# Swapping side chains on a nanobody against a DUF6314 protein

The target is a DUF6314 domain-containing protein from Rhodobacterales.

Target sequence: MITLDDFAGMWRLSRHIEDALAGGTARLEGYCRFDRDGEGLLCTEGGTLTVPGQASLSAERRYLWRSDPAGIAVFFDDGRFFHRFDPNAAIPRADHDCAPDAYAVRYDFSGWPLWTAEWRVKGPRKDYVSVSQFSRRRRSPEADDRPCRD

Starting nanobody, numbered sequentially along the chain: EVQLVESGGGLVQPGRSLTLSCAASGFAIKVKRIGWYRQAPGKQRELVAAINRPLQMVADSVKGRFTISRDNAKNSIYLQMNSLRPEDTALYYCAIEAHGELIKTMNDATGYWGQGTQVTVSS

In silico complex, binder last:
């Protein structure tokens, strides 16, 4: 059984975005770190965003993860609710309506500790798919001291 | 009706800091992707930093030195520039995107622009 605490710590993040409306792709290579934040976790994603034909960018975003009876609730860093999923469901999924746009996520924890999140976003001005792969950063002695964090 | 007014530029020595301000009127900044761009003489305009909550982005060339922030109550965004270098010399613009398509518009804002504020870093 996967619980919120199982996410704690550092993850390697690889994300691929295909934007059907814009006709392009983007990749992010970096990390996702879950730090203790009261009774929950602060999820910080960071990495290098690469878009063909553009200079590389450093991107960062944060979410709050909280346990509740229905599973894991995810909030934006200003406290607004984002979505909720059950990590132990056969198909962990959620929807988030931000009219006129619809957001849908499917998680796959079957290869734990390797897991994925697939977001599909569709609306009048959006049509993209984002697939994120999370893997444990090996806690090797050589990898313990990263020179730069944020 | 929409206006963006940059301020805070100037002449500074390398290693010093500046804070740029962009005051917006005619719209609420909390609902738009908004950011800072710069253009040095003879170079293409480039994105410096942008905010579209929860996402923040900053150019790799200024990561760790520049920070973007937003104050919704003042309808303003700021660019804190630390450890300034001569290569940061440029005209700095505040801009909003006409479209919310992050990938297509990163290097070219197609919405409204301010007049810009000059930053000159000279030893």
């Amino acid at each position: 059984m996967i619980t919120l605490d199982d996410f704690a710590g550092m993850w390697r993040l690889s994300r691929h975005i295909e934007d059907a409306l814009a006709g392009g792709t983007a990749r992010l290579e970096g990390y996702c770190r879950f730090d203790r934040d009261g009774e929950g976790l602060l999820c910080t994603e960071g990495g290098t965003l690469t878009v063909p034909g553009q200079a590389s960018l450093s991107a960062e975003r944060r979410y709050l993860w909280r346990s509740d009876p229905a599973g894991i609730a995810v909030f934006f860093d200003d406290g607004r609710f984002f979505h909720r999923f059950d990590p132990n469901a056969a198909i962990p999924r959620a929807d988030h309506d931000c009219a006129p746009d619809a957001y849908a996520v499917r998680y796959d924890f079957s290869g734990w500790p390797l897991w994925t999140a697939e977001w599909r976003v569709k609306g009048p001005r959006k049509d993209y798919v984002s697939v994120s792969q999370f893997s444990r950063r090996r806690r090797s002695p050589e990898a313990d001291d990263r020179p730069c964090r944020d | 009706e929409v206006q963006l007014v940059e301020s805070g530029g100037g002449l500074v020595q390398p290693g010093r800091s500046l804070t740029l301000s962009c005051a917006a009127s005619g719209f609420a900044i909390k609902v738009k992707r908004i950011g800072w761009y710069r253009q040095a003489p003879g170079k293409q305009r480039e994105l410096v930093a942008a905010i579209n909550r929860p996402l923040q982005m900053v150019a790799d060339s200024v990561k760790g030195r520049f920070t973007i922030s937003r104050d919704n109550a003042k309808n303003s965004i700021y660019l804190q520039m630390n450890s300034l270098r001569p290569e940061d010399t440029a005209l700095y613009y505040c801009a909003i995107e006409a479209h919310g398509e992050l990938i297509k518009t990163m290097n070219d804002a197609t919405g409204y622009w301010g007049q810009g504020t000059q930053v000159t870093v000279s030893s």

Nothing here is measured in a lab: the structures and the effects of the swaps are all computed predictions.

## 1. L55F+A59I+H99Q+N107R

Predicted affinity falls with L55F+A59I+H99Q+N107R. In the starting binder, Asn107 rests on target Gln54 and hydrogen-bonds to it through its own backbone, while Leu55, Ala59 and His99 only graze the target. The variant cannot be placed reliably, so its contacts offer no explanation.

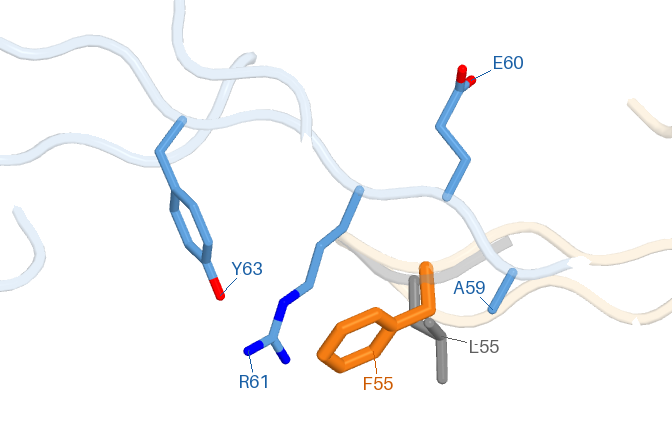
L55F laid onto the earlier pose near target Ala59, Glu60 and Arg61, with the old side chain gray, the new one orange and target residues blue. Throughout, dashed lines are the polar contacts of just the one model drawn; a bond that most other predictions lack is treated as absent in the text.

## 2. M57Y+A59D

The calculation disfavors M57Y+A59D. Binder Met57 originally sits against target Ala59, and binder Ala59 brushes target Ser56 and Leu57. No dependable pose emerges afterward. A bulky ring or a new charge may fit poorly beside these small or nonpolar residues.

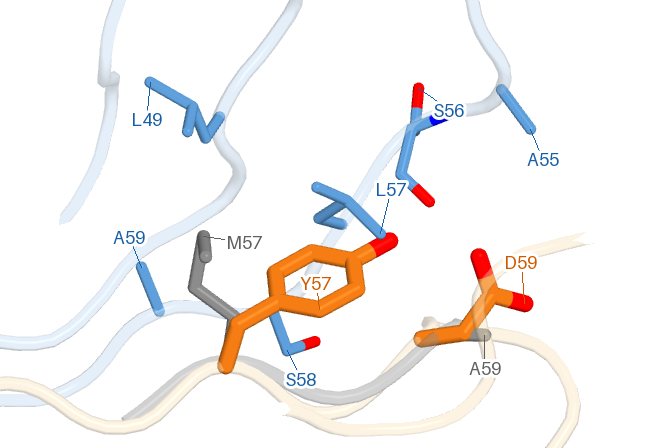
M57Y+A59D overlaid on the earlier pose, by target Ser56, Leu57 and Ala59.

## 3. P54N+Q56L

With P54N+Q56L, predicted affinity rises sharply, and this becomes the working design. Binder Pro54 lies against target Arg61, Tyr63 and Phe76, whereas Asn54 hydrogen-bonds to the backbone of target Arg62. Binder Leu56 keeps the backbone-to-backbone bond that glutamine makes with target Glu60, and binder Arg53 gains contact with target Phe76.

Asparagine's amide offers a hydrogen bond that proline cannot. That is a plausible source of the gain, although the two swaps are not tested apart.

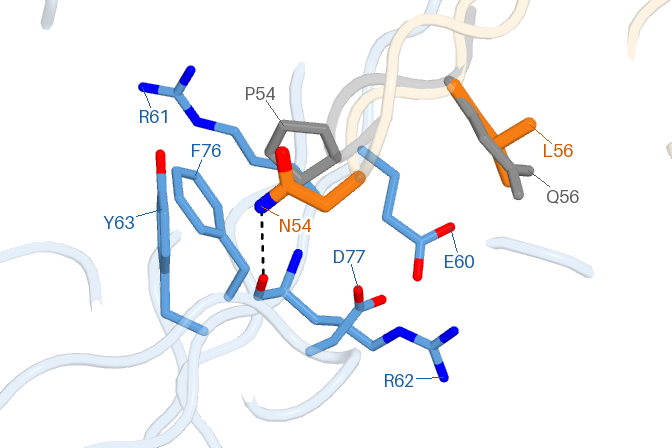
P54N+Q56L with target Glu60, Arg61, Arg62 and Phe76.

## 4. L55K+E101Y

Computed binding goes down steeply for L55K+E101Y. In the working design, Leu55 leans on target Arg61, and Glu101 only skims the area around target Asp19 and Arg125. The variant has no trustworthy pose. Lysine would put a positive charge beside that Arg61, so repulsion is possible, but the tyrosine could also be responsible.

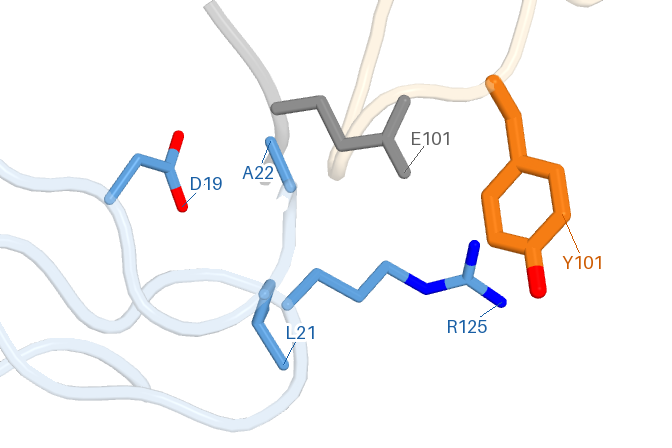
E101Y set onto the earlier pose, near target Asp19, Leu21, Ala22 and Arg125.

## 5. N54W+L56I+H99Y+G100Q

N54W+L56I+H99Y+G100Q is strongly disfavored by the calculation. Beforehand, binder Asn54 and Leu56 bond to the target backbone at Arg62 and Glu60, while binder His99 and Gly100 make only glancing contact. Afterward, the binder's placement is uncertain. Trading a small amide for a large indole is a likely culprit, though any of the swaps may contribute.

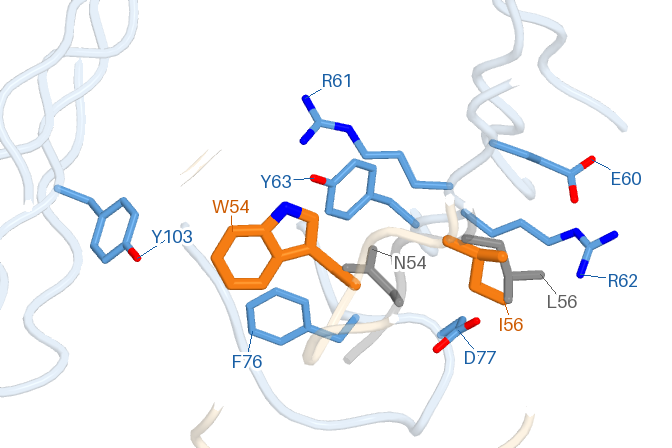
N54W+L56I beside target Glu60, Arg62, Tyr63 and Phe76.

## 6. A98K+G111E

Predicted affinity rises with A98K+G111E, and both swaps join the working design. Binder residue 98 only brushes target Arg125, whether it is alanine or lysine. Binder Gly111 has no lasting contact, but Glu111 forms a salt bridge with that arginine. The new charge pair seems the likelier cause, though a role for the lysine cannot be excluded.

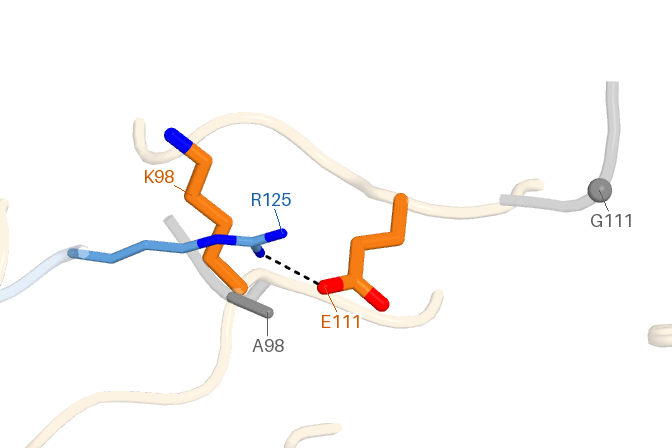
A98K+G111E next to target Arg125.

## 7. N54L+E101S+M106I+E111Q

N54L+E101S+M106I+E111Q sends computed binding far down. Binder Leu54 touches target Phe76 in place of bonding to the Arg62 backbone, and neutral Gln111 loses the salt bridge to target Arg125. Binder Met57 also slips off target Ala59.

Meanwhile, binder residue 101 trades a hydrogen bond with target Tyr128 for one with Asp19, and Ile106 reaches target Gln54 where methionine has no stable partner. These new contacts apparently cannot cover the losses.

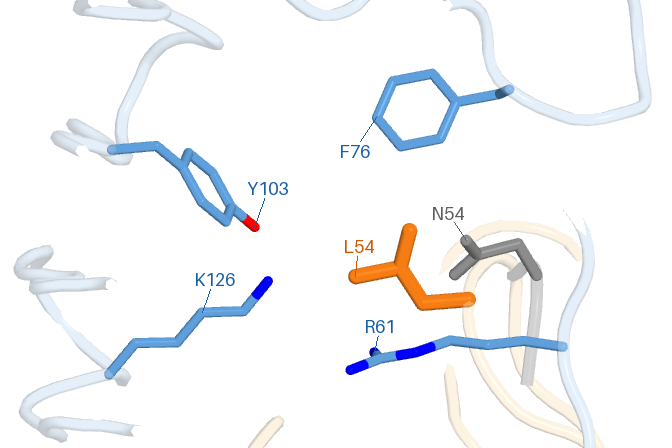
N54L near target Arg61 and Phe76, with the old binder laid onto the new pose.

## 8. N54R+L55I+E101A+I103M

Predicted affinity falls a long way with N54R+L55I+E101A+I103M. All of these binder residues engage the target in the working design: Asn54 bonds to the Arg62 backbone, Leu55 meets Arg61, Glu101 bonds to Tyr128, and Ile103 sits against Ile17 and Ala26. With no reliable pose for the variant, the loss cannot be traced to one swap.

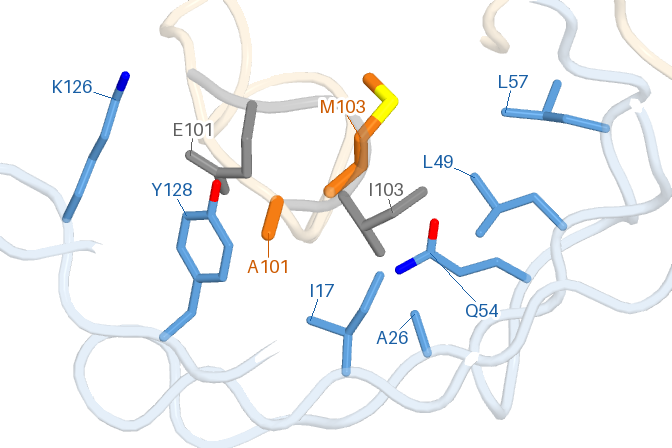
I103M+E101A overlaid on the earlier pose, near target Ile17, Ala26 and Tyr128.

## 9. N54Y+G100N

The calculation heavily disfavors N54Y+G100N. Binder Tyr54 rests on target Phe76 without the bond to the Arg62 backbone, and Asn100 loses glycine's faint contact with target Lys126. Binder Met57 moves from target Ala59 to target Leu57. As with leucine in variant 7, nonpolar contact from position 54 seems a poor substitute for asparagine's hydrogen bond.

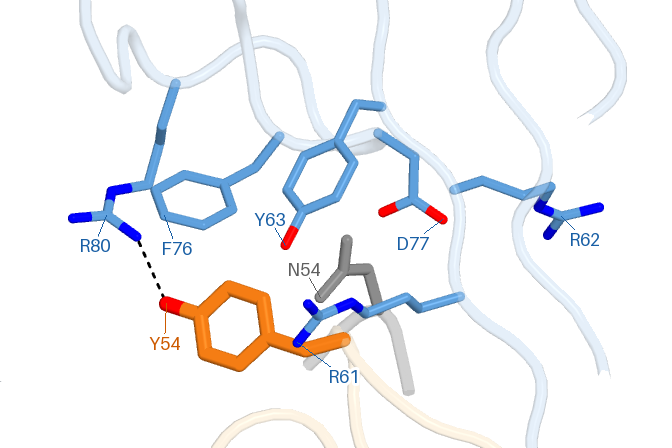
N54Y among target Arg61, Arg62, Tyr63 and Phe76.

## 10. M57L+V58Y

Computed binding goes up with M57L+V58Y, so the pair is carried forward. Binder Leu57 sits on target Ala59 just as methionine does, and Tyr58 keeps valine's backbone pairing with target Ser58.

Nearby, binder Asp60 turns its contact with target Ser56 into a hydrogen bond, while it and binder Lys63 each lose a hydrogen bond to target Ser58. This reshuffling does not clearly explain the gain.

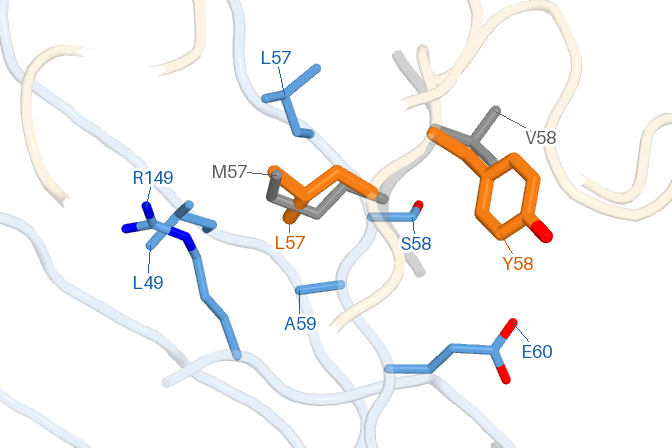
M57L+V58Y alongside target Leu57, Ser58, Ala59 and Glu60.

## 11. H99W+M106V

Predicted affinity holds about level for H99W+M106V, and the working design stays as it is. Binder His99 hydrogen-bonds to target Arg125, and Met106 now lies against target Leu57. Neither replacement keeps a consistent contact, which suggests that both interactions are dispensable.

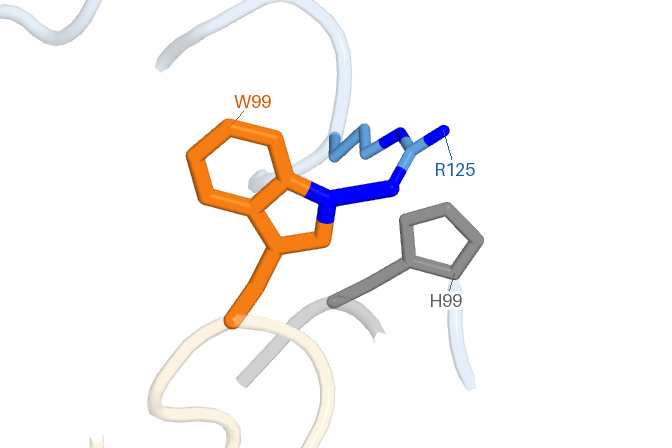
H99W near target Arg125.

## 12. R53T+L56F+L57F+L102K

A large fall in predicted affinity follows R53T+L56F+L57F+L102K. Binder Thr53 still meets target Phe76 and removes a positive charge near target Lys126. Binder Phe56 keeps the backbone bond to target Glu60 and also leans on it, while Phe57 reaches target Leu49 as well as Ala59.

The lost contacts are in the binder's CDR3 loop. Lys102 gives up leucine's hold on target Ile17, and Ile103 and Lys104 come away from target Asp19 and Ala22, respectively. A charge may suit that nonpolar isoleucine poorly, but the swap is not isolated.

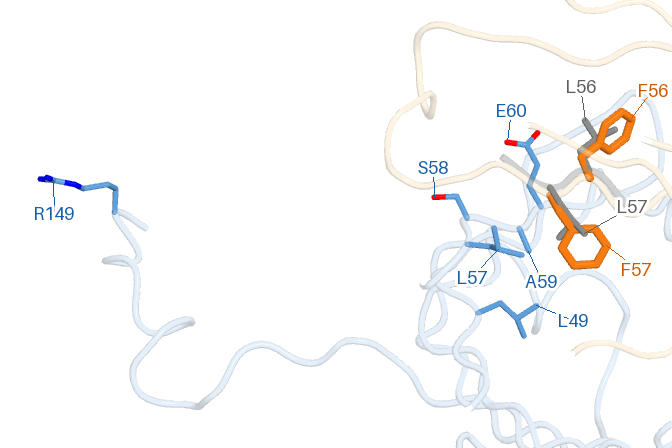
L57F+L56F with target Leu49, Ala59 and Glu60.

## 13. R53D+L56Y

R53D+L56Y leaves computed binding essentially unchanged and is not kept. Binder Arg53 rests on target Phe76, close to the like charge of Lys126, whereas Asp53 forms a salt bridge with target Arg80. One interaction may simply offset the other. Binder Tyr56 preserves the bond to target Glu60, which uses only backbone atoms.

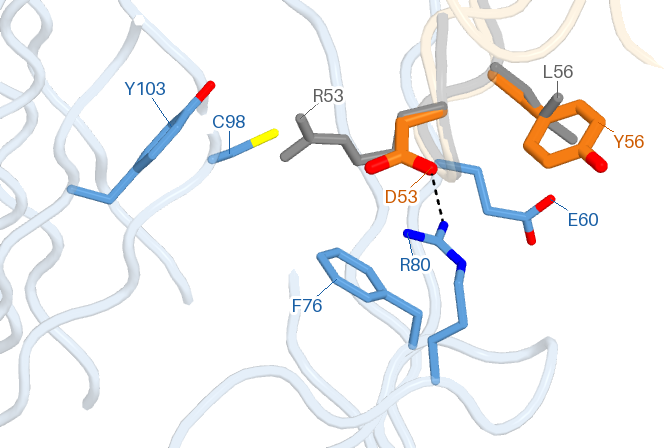
L56Y+R53D by target Glu60, Phe76 and Arg80.

## 14. N54R+L57W+I103H+T105Y

For N54R+L57W+I103H+T105Y, computed binding goes down sharply. In the working design, Asn54 engages target Arg61 and Arg62, Leu57 touches target Ala59, and Ile103 nestles among target Asp19, Ala22, Thr25, Ala26 and Val51. Binder Thr105 has no regular partner. Every replacement is larger, so crowding is plausible, but there is no credible pose to confirm it.

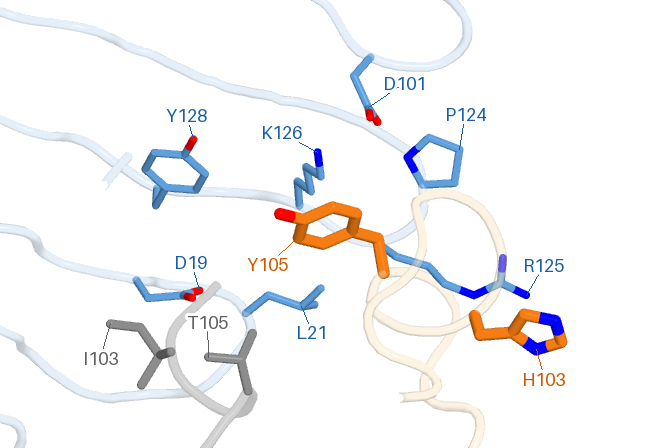
T105Y+I103H placed on the earlier pose, near target Asp19, Arg125 and Tyr128.

## 15. L102F+I103S

The calculation is roughly indifferent to L102F+I103S, so the working design stands. Binder Phe102 keeps leucine's contact with target Ile17 and adds Leu49 and Tyr128. Binder Ser103 gives up isoleucine's broad contact and only grazes target Val51 and Gln54. The pose shifts, and the larger ring may be compensating for its smaller neighbor.

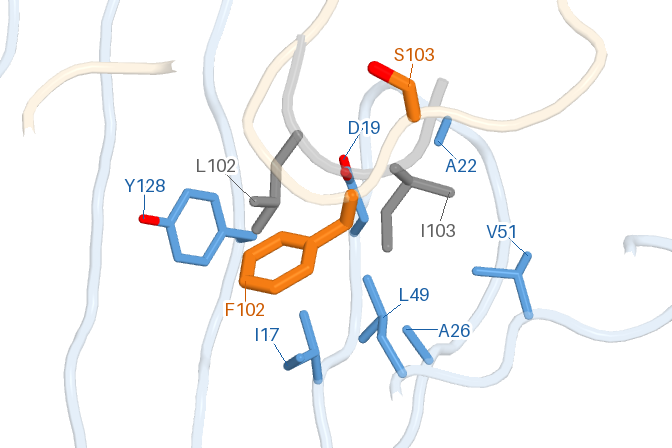
L102F+I103S with target Ile17, Leu49, Val51 and Tyr128.

## 16. I29V+H99Y+E101S+I103V

I29V+H99Y+E101S+I103V is favored by the calculation, and all four swaps are kept. Binder Glu101, which by now only skims target Arg125, becomes a serine that hydrogen-bonds to target Asp19. A neutral hydroxyl should suit that acid better than another carboxylate. Binder Val103 loses isoleucine's contacts with target Ala22 and Val51, but covers Asp19, Gly24, Thr25 and Ala26, and its backbone bonds to target Gln54.

Binder Tyr99 drops histidine's hydrogen bond to target Arg125, and binder Lys32 brings a like charge near that arginine. Binder residue 29 has no persistent contact either way. No single swap can take the credit.

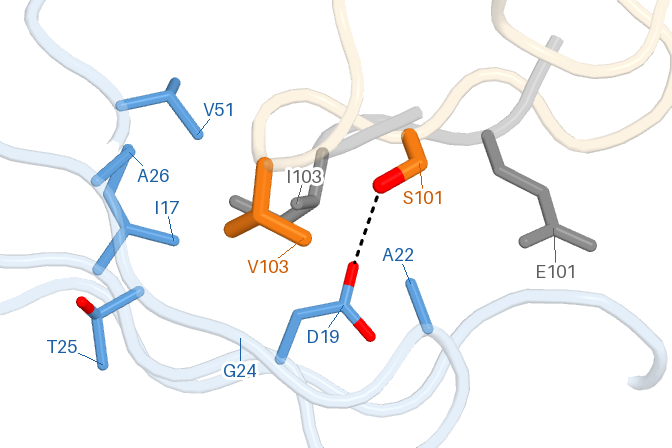
I103V+E101S beside target Asp19, Gly24, Thr25 and Ala26.

## The final design

Variant 16 is the best overall, with predicted affinity far above the start. It carries I29V+P54N+Q56L+M57L+V58Y+A98K+H99Y+E101S+I103V+G111E, and its interface is modelled with confidence.

Final sequence: EVQLVESGGGLVQPGRSLTLSCAASGFAVKVKRIGWYRQAPGKQRELVAAINRNLLLYADSVKGRFTISRDNAKNSIYLQMNSLRPEDTALYYCAIEKYGSLVKTMNDATEYWGQGTQVTVSS

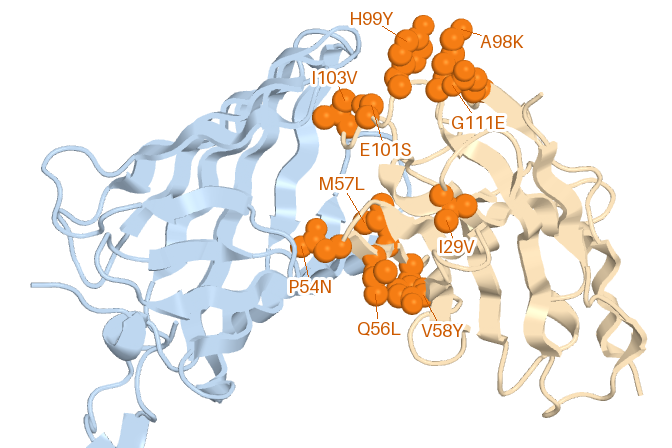
The whole final complex, with the target pale blue, the binder pale orange and side chains that differ from the start as orange spheres.

## What this target wants

The predictions favor a binder whose CDR2 loop grips the backbone of a target strand. Binder positions 56 and 58 pair with target Glu60 and Ser58 through main-chain atoms, and those bonds survive different side chains. Asn54 adds a bond to the backbone of target Arg62. Every variant replacing it, with tryptophan, leucine, arginine or tyrosine, is strongly disfavored, though each also carries other swaps.

Leucine is the favored choice at binder position 55, against target Arg61, and works at 57, against target Ala59. Variants that replace Leu55 or put an aromatic ring at 57 all lose predicted affinity, again in combination with other changes, so both moves look worth avoiding.

In CDR3, the favored designs have an acid at 111 for target Arg125, and the best adds a small hydroxyl at 101 for target Asp19. The predictions also lean toward nonpolar side chains at 102 and 103, near target Ile17 and Ala26. Binder positions 53, 99 and 106 appear more forgiving. Above all, the calculations argue against trading Asn54's hydrogen bond for extra bulk.